Substitutions in a minibinder against an Acinetobacter DUF2237 protein

The target is a DUF2237 domain-containing protein from Acinetobacter: MSIHPDPNINRLNVLGEPLSSCCFDPITGYFRNGFCHTATTDLGQHTVCAQMTSEFLNYSQKVGNDLITPFPEAGFPGLKPGDFWCICVTRWVDAYQDGYAPPIKIQACHQAALSYVPLDVLMDYAV

The starting binder has 63 residues: QKKTLKEVLEEAFGRSDGPIKNYFMEKFEEAEKKGDKEKMKELADKAKKFIPEPLYDYLLENQ

The site consists mostly of target loops. Binder residues 14 to 17 form a loop that meets the target's R32, G44, H46 and the region from C88 to D94. The binder's second and third helices rest against a hydrophobic target patch made of F71, A74 and F76.

All structures and effects on binding here come from computation, not experiment. Each design is compared with the parent sequence, meaning the best one so far.

Q: N62Q changes a residue in the binder's fourth helix that has no lasting contact with the target. Does the design retain, exceed or fall short of the parent's predicted binding?

A: It retains it. Glutamine finds no partner either, which probably explains the tie. The parent sequence stays.

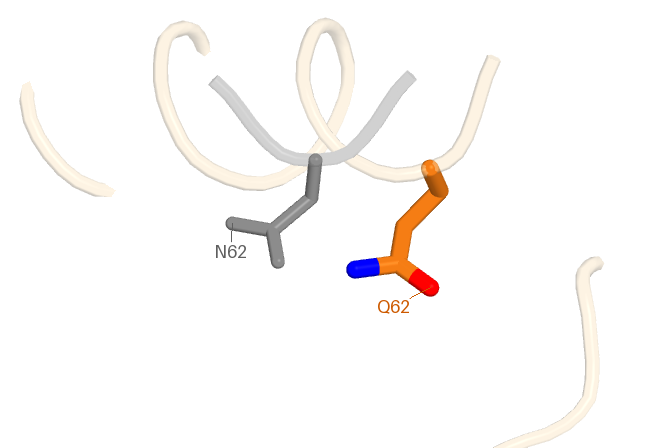
N62Q, with the old side chain gray and the new one orange; target residues, blue in close-ups, are too distant to appear. Each close-up shows one of several predicted models, with close polar atoms joined by dashes; the text goes by what most predictions agree on, which may be fewer bonds.

Q: K49Y replaces a third-helix lysine that grazes the target's G64, D66, T69 and P70. Is it predicted to enhance affinity, reduce it or leave it alone?

A: It reduces predicted affinity and is dropped. No reliable binding pose emerges, but a bulky ring may suit the area around the target's acidic D66 less than a flexible, positive chain.

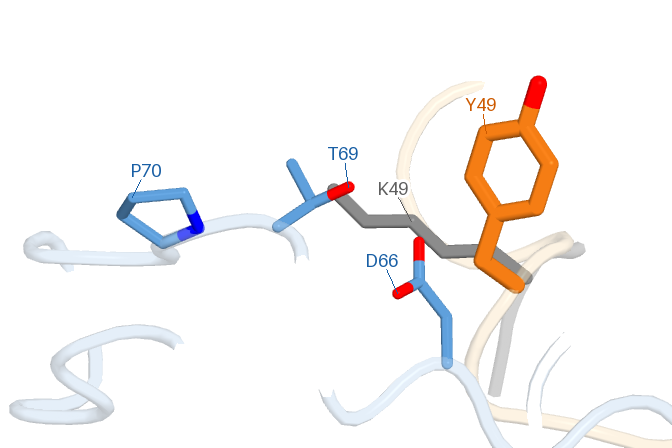
K49Y beside target residues D66, T69 and P70.

Q: Binder E10 brushes target L43, and binder D17 forms a salt bridge with target R32. What is the verdict on E10I with D17W?

A: Detrimental in the prediction, so neither is kept. The pose is uncertain. Tryptophan cannot replace the salt bridge, a plausible cause, though E10I may contribute.

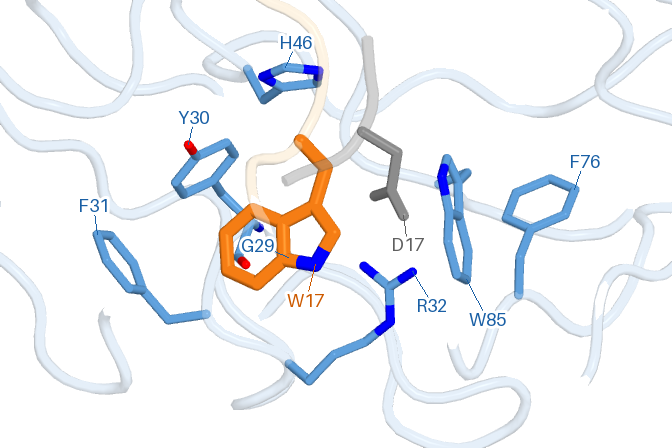
D17W among target residues including R32, H46, F76 and W85.

Q: P19G removes a proline near the start of the second helix that rests against target R32. How does predicted binding compare with the parent's?

A: It exceeds it, and P19G is carried forward. Glycine only skims the target's R32 and A74, but binder D17 now contacts target F76 and hydrogen bonds to W85. Binder R15 gains a backbone hydrogen bond with target R91 while losing contact with C88, and binder G14 loses its bond to target G44. Glycine may let the neighbouring loop settle into a better overall fit.

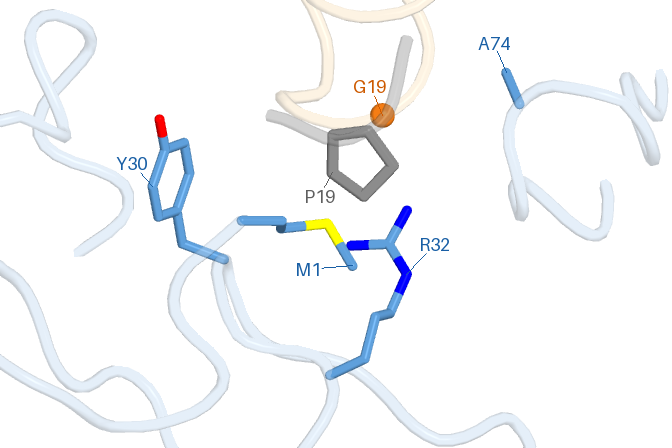
P19G with target residues M1, Y30, R32 and A74.

Q: Binder I20 now sits against the target's F71 and F76. How should we categorise I20L?

A: As strongly affinity-reducing in the model, with no dependable pose, so I20 stays. Leucine is the same size but branches farther from the backbone, suggesting that this patch selects for shape as well as hydrophobicity.

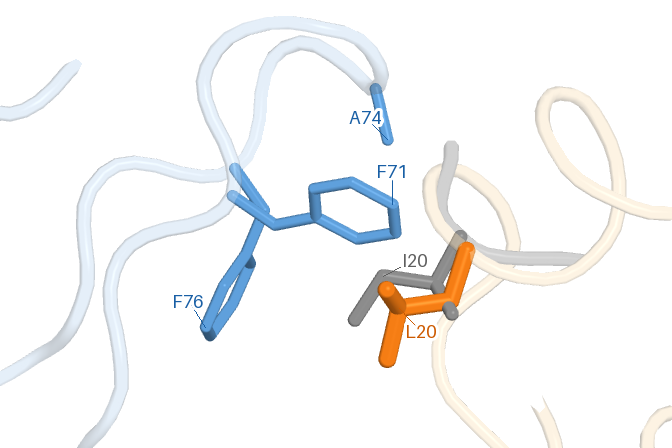
I20L against target residues F71, A74 and F76.

Q: Binder S16, in the loop, makes a backbone hydrogen bond with target H46. What is the verdict on S16H?

A: Highly detrimental to predicted binding, and discarded. The binder cannot be placed with confidence. A backbone bond does not require serine, so the trouble may be too little room for histidine's ring.

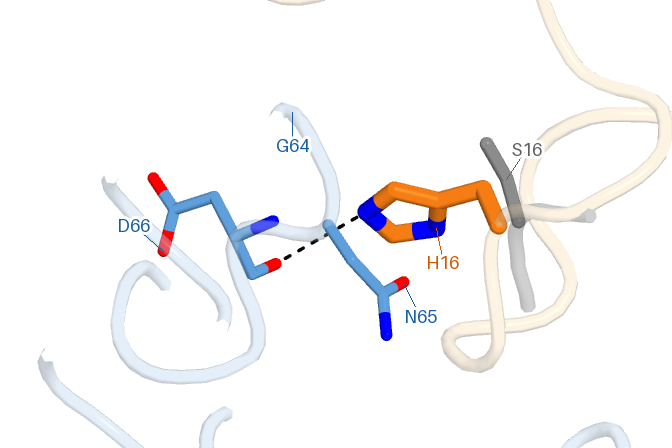
S16H near target residues G64, N65 and D66.

Q: Y23V replaces a second-helix tyrosine lying against the target's F71, E73 and A74. Does it match, beat or trail the parent?

A: Its predicted binding falls far short, so Y23 stays. The new contacts are unresolved, but valine is probably too short to cover the surface that the ring spans.

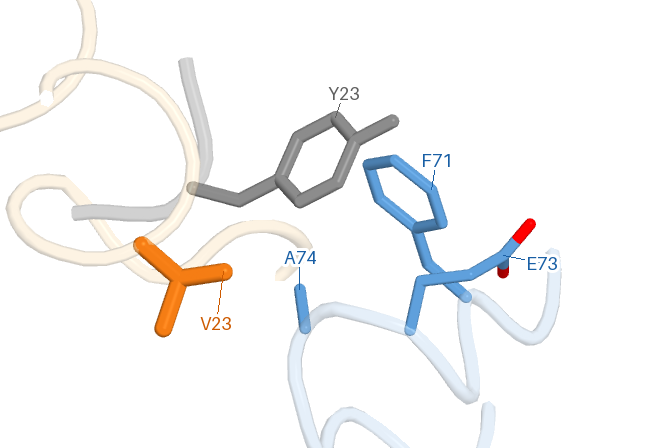
Y23V with target residues F71, E73 and A74.

Q: Binder I20 contacts target F71 and F76, while K46, in the binder's third helix, touches target F71 and forms a salt bridge with E73. Which category fits I20F with K46F?

A: Sharply affinity-reducing, as computed, and the pair is dropped. No trustworthy pose shows why. Crowding around target F71 and loss of the salt bridge are both candidates.

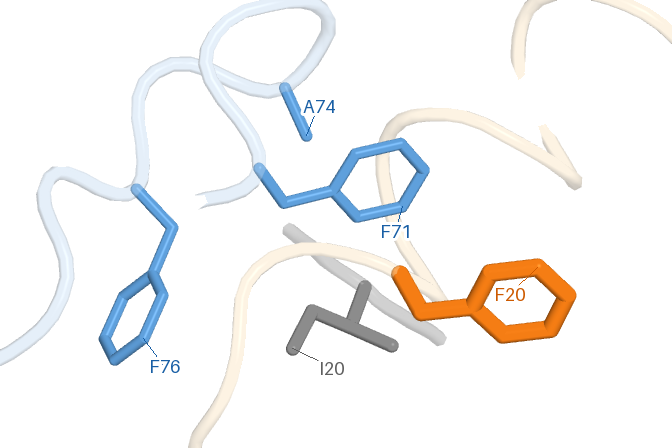
I20F beside target residues F71, A74 and F76.

Q: Binder K49 lightly touches target D66 and T69, and P52, in the following binder loop, has no regular partner. What is the verdict on K49L with P52E?

A: Very detrimental in the model, which finds no convincing pose, so the parent stands. As with K49Y, losing a positive charge near target D66 could matter, although removing proline might also loosen the binder's loop.

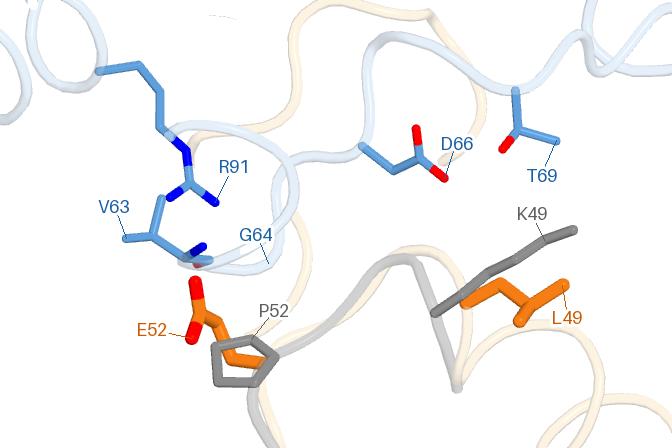
K49L and P52E with target residues including G64, D66 and T69.

Q: Binder R15 hydrogen bonds with target T90 and R91 and pairs with the charge of D94. Binder D17 engages target R32, F76 and W85. Where does R15E with D17P stand against the parent?

A: Far short of it in predicted binding, and neither is kept. The pose is unreliable, but the chemistry suggests a reason: glutamate would repel target D94, and proline cannot pair with target R32. Their separate costs are unknown.

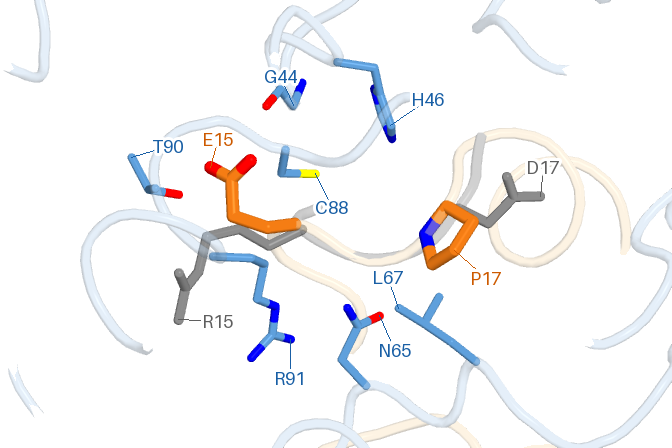
R15E and D17P with target residues including H46, C88, T90 and R91.

Q: Binder G18 begins the second helix, just grazing target Y30 and H46. How does G18P classify?

A: As affinity-enhancing in the prediction, and it joins the parent sequence. Proline nestles against both residues, and binder R15 regains contact with target C88. The ring probably adds useful surface while steadying the start of the helix.

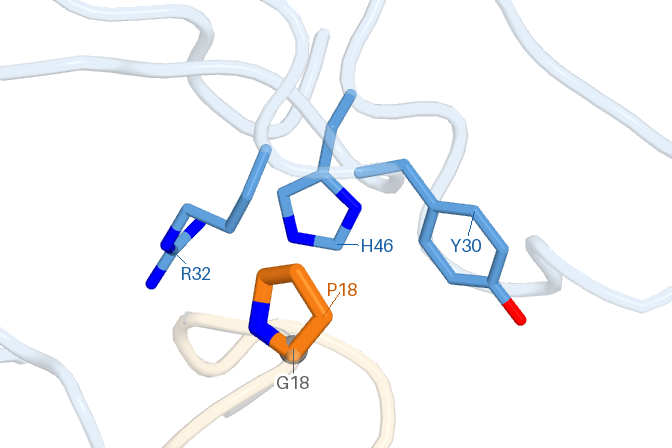
G18P with target residues Y30, R32 and H46.

Q: Binder E32 and D57, in the second and fourth helices, make no sustained target contact. What is the verdict on E32K with D57K?

A: Neutral, as modelled, so the parent is unchanged. Neither lysine engages the target, which is probably why the charge reversals are tolerated.

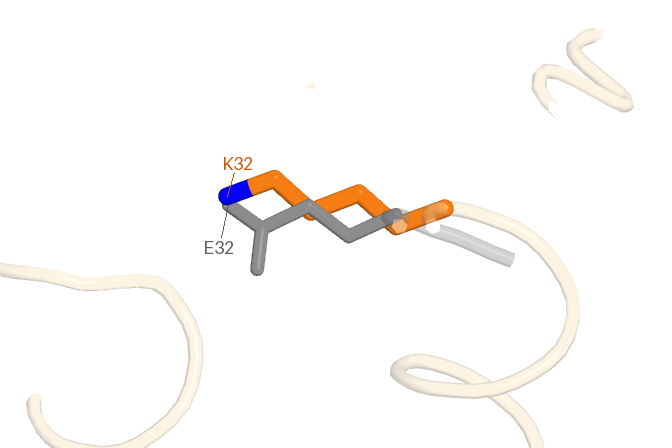
E32K, with no target residue near enough to draw.

Q: Binder R15 contacts target C88, T90, R91 and D94, and binder P18 leans on target Y30 and H46. Does R15K with P18S retain, exceed or fall short of the parent's predicted binding?

A: It falls far short and is set aside, without a credible pose. Lysine keeps the charge but lacks arginine's broad hydrogen-bonding head, and serine lacks proline's ring. Either loss could be responsible.

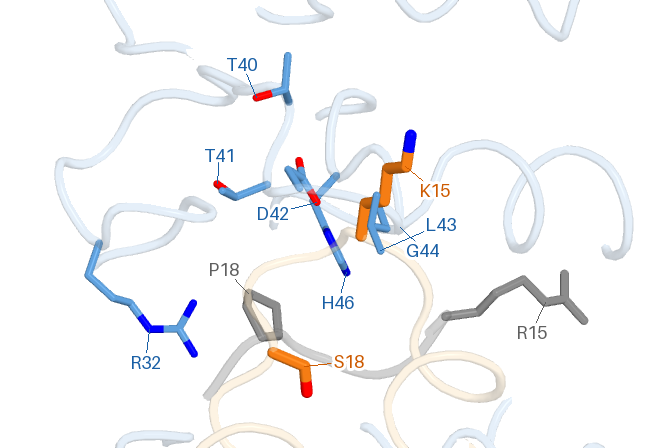
R15K and P18S with target residues including R32, L43, G44 and H46.

Q: Binder G14 skims target L43 and G44, while F50, in the binder's third helix, presses against target D66 and F71. How should we categorise G14A with F50Y?

A: As enhancing predicted affinity, and both are carried forward. A14 packs against target L43 and restores the backbone hydrogen bond with G44, whereas Y50 keeps the same partners. That points toward alanine, but neither substitution is tested alone.

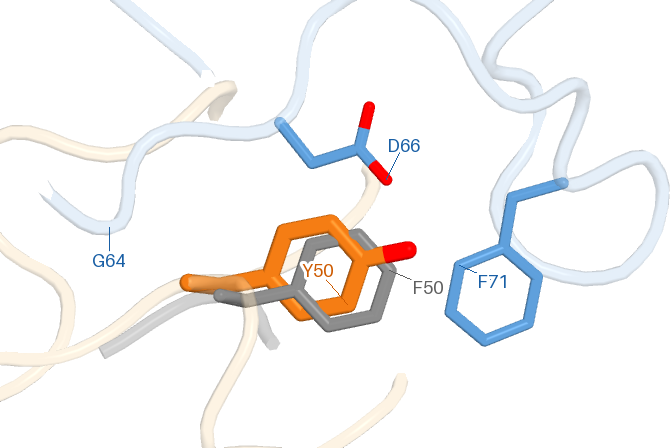
F50Y with target residues G64, D66 and F71.

Q: Binder Y23 still covers target F71, E73 and A74. What is the verdict on Y23K?

A: Severely detrimental to predicted binding, with no settled pose, so tyrosine remains. Lysine could in principle pair with target E73, but this result and Y23V suggest that the flat aromatic surface matters more.

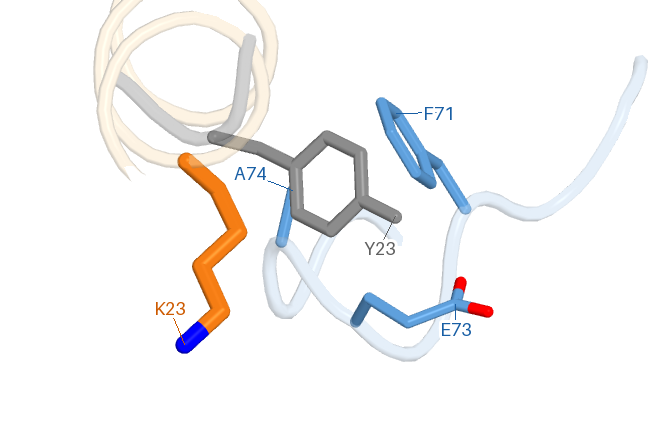
Y23K beside target residues F71, E73 and A74.

Q: Binder S16 has its backbone bond with target H46, and binder E32 has no stable partner. How does S16A with E32K compare with the parent?

A: It exceeds the parent's predicted binding, and both are kept. A16 preserves the bond, K32 stays unengaged, and binder K49 now packs against target D66. Since E32K was part of a neutral pair earlier, S16A is the likelier contributor. Taken with S16H, it suggests a preference for a small side chain.

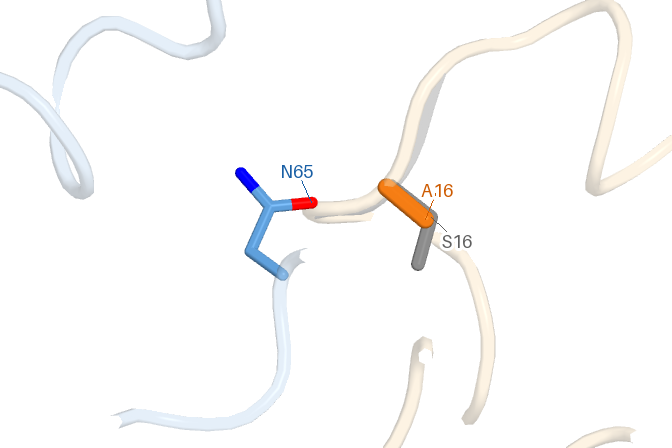
S16A near target residue N65.

Q: K34A shortens a second-helix lysine with no persistent target contact. Is it expected to enhance affinity, reduce it or be neutral?

A: Neutral in the prediction, and it is not adopted. Alanine also stays clear of the target. Binder K49 gains a hydrogen bond to target T69, without evident benefit.

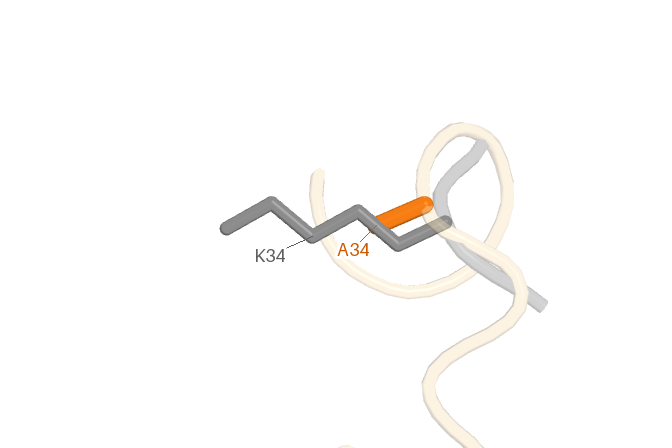
K34A, with no target residue within drawing distance.

The best design carries G14A, S16A, G18P, P19G, E32K and F50Y. It has a confidently modelled interface and far better predicted binding than the start: QKKTLKEVLEEAFARADPGIKNYFMEKFEEAKKKGDKEKMKELADKAKKYIPEPLYDYLLENQ

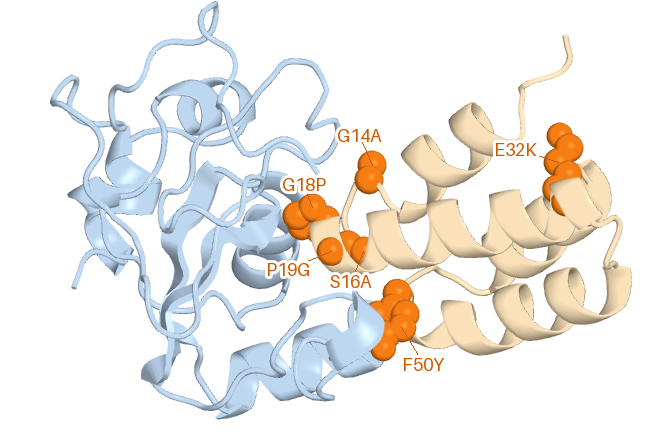
The final complex, with the target pale blue, the binder pale orange and side chains that differ from the start as orange spheres.

The predictions favor a closely fitted binder loop at positions 14 to 17. Alanines at 14 and 16 accompany backbone hydrogen bonds with target G44 and H46. Arginine at 15 reaches target T90 and D94, and aspartate at 17 meets target R32 and W85. The following helix does best starting with proline at 18, against target Y30 and H46, and then glycine at 19.

Around target F71, they favor isoleucine at binder position 20 and tyrosine at 23, with the binder's aromatic F24 and Y50 completing the patch. Lysine at 49 forms a salt bridge with target D66 in the final model. They argue against bulk at 16, a different shape at 20, losing the ring at 23 and replacing the lysine at 49. Changes at 15, 17 and 46 also look risky, though each is seen only in a pair. Binder positions 32, 34, 57 and 62 appear tolerant of the substitutions tried.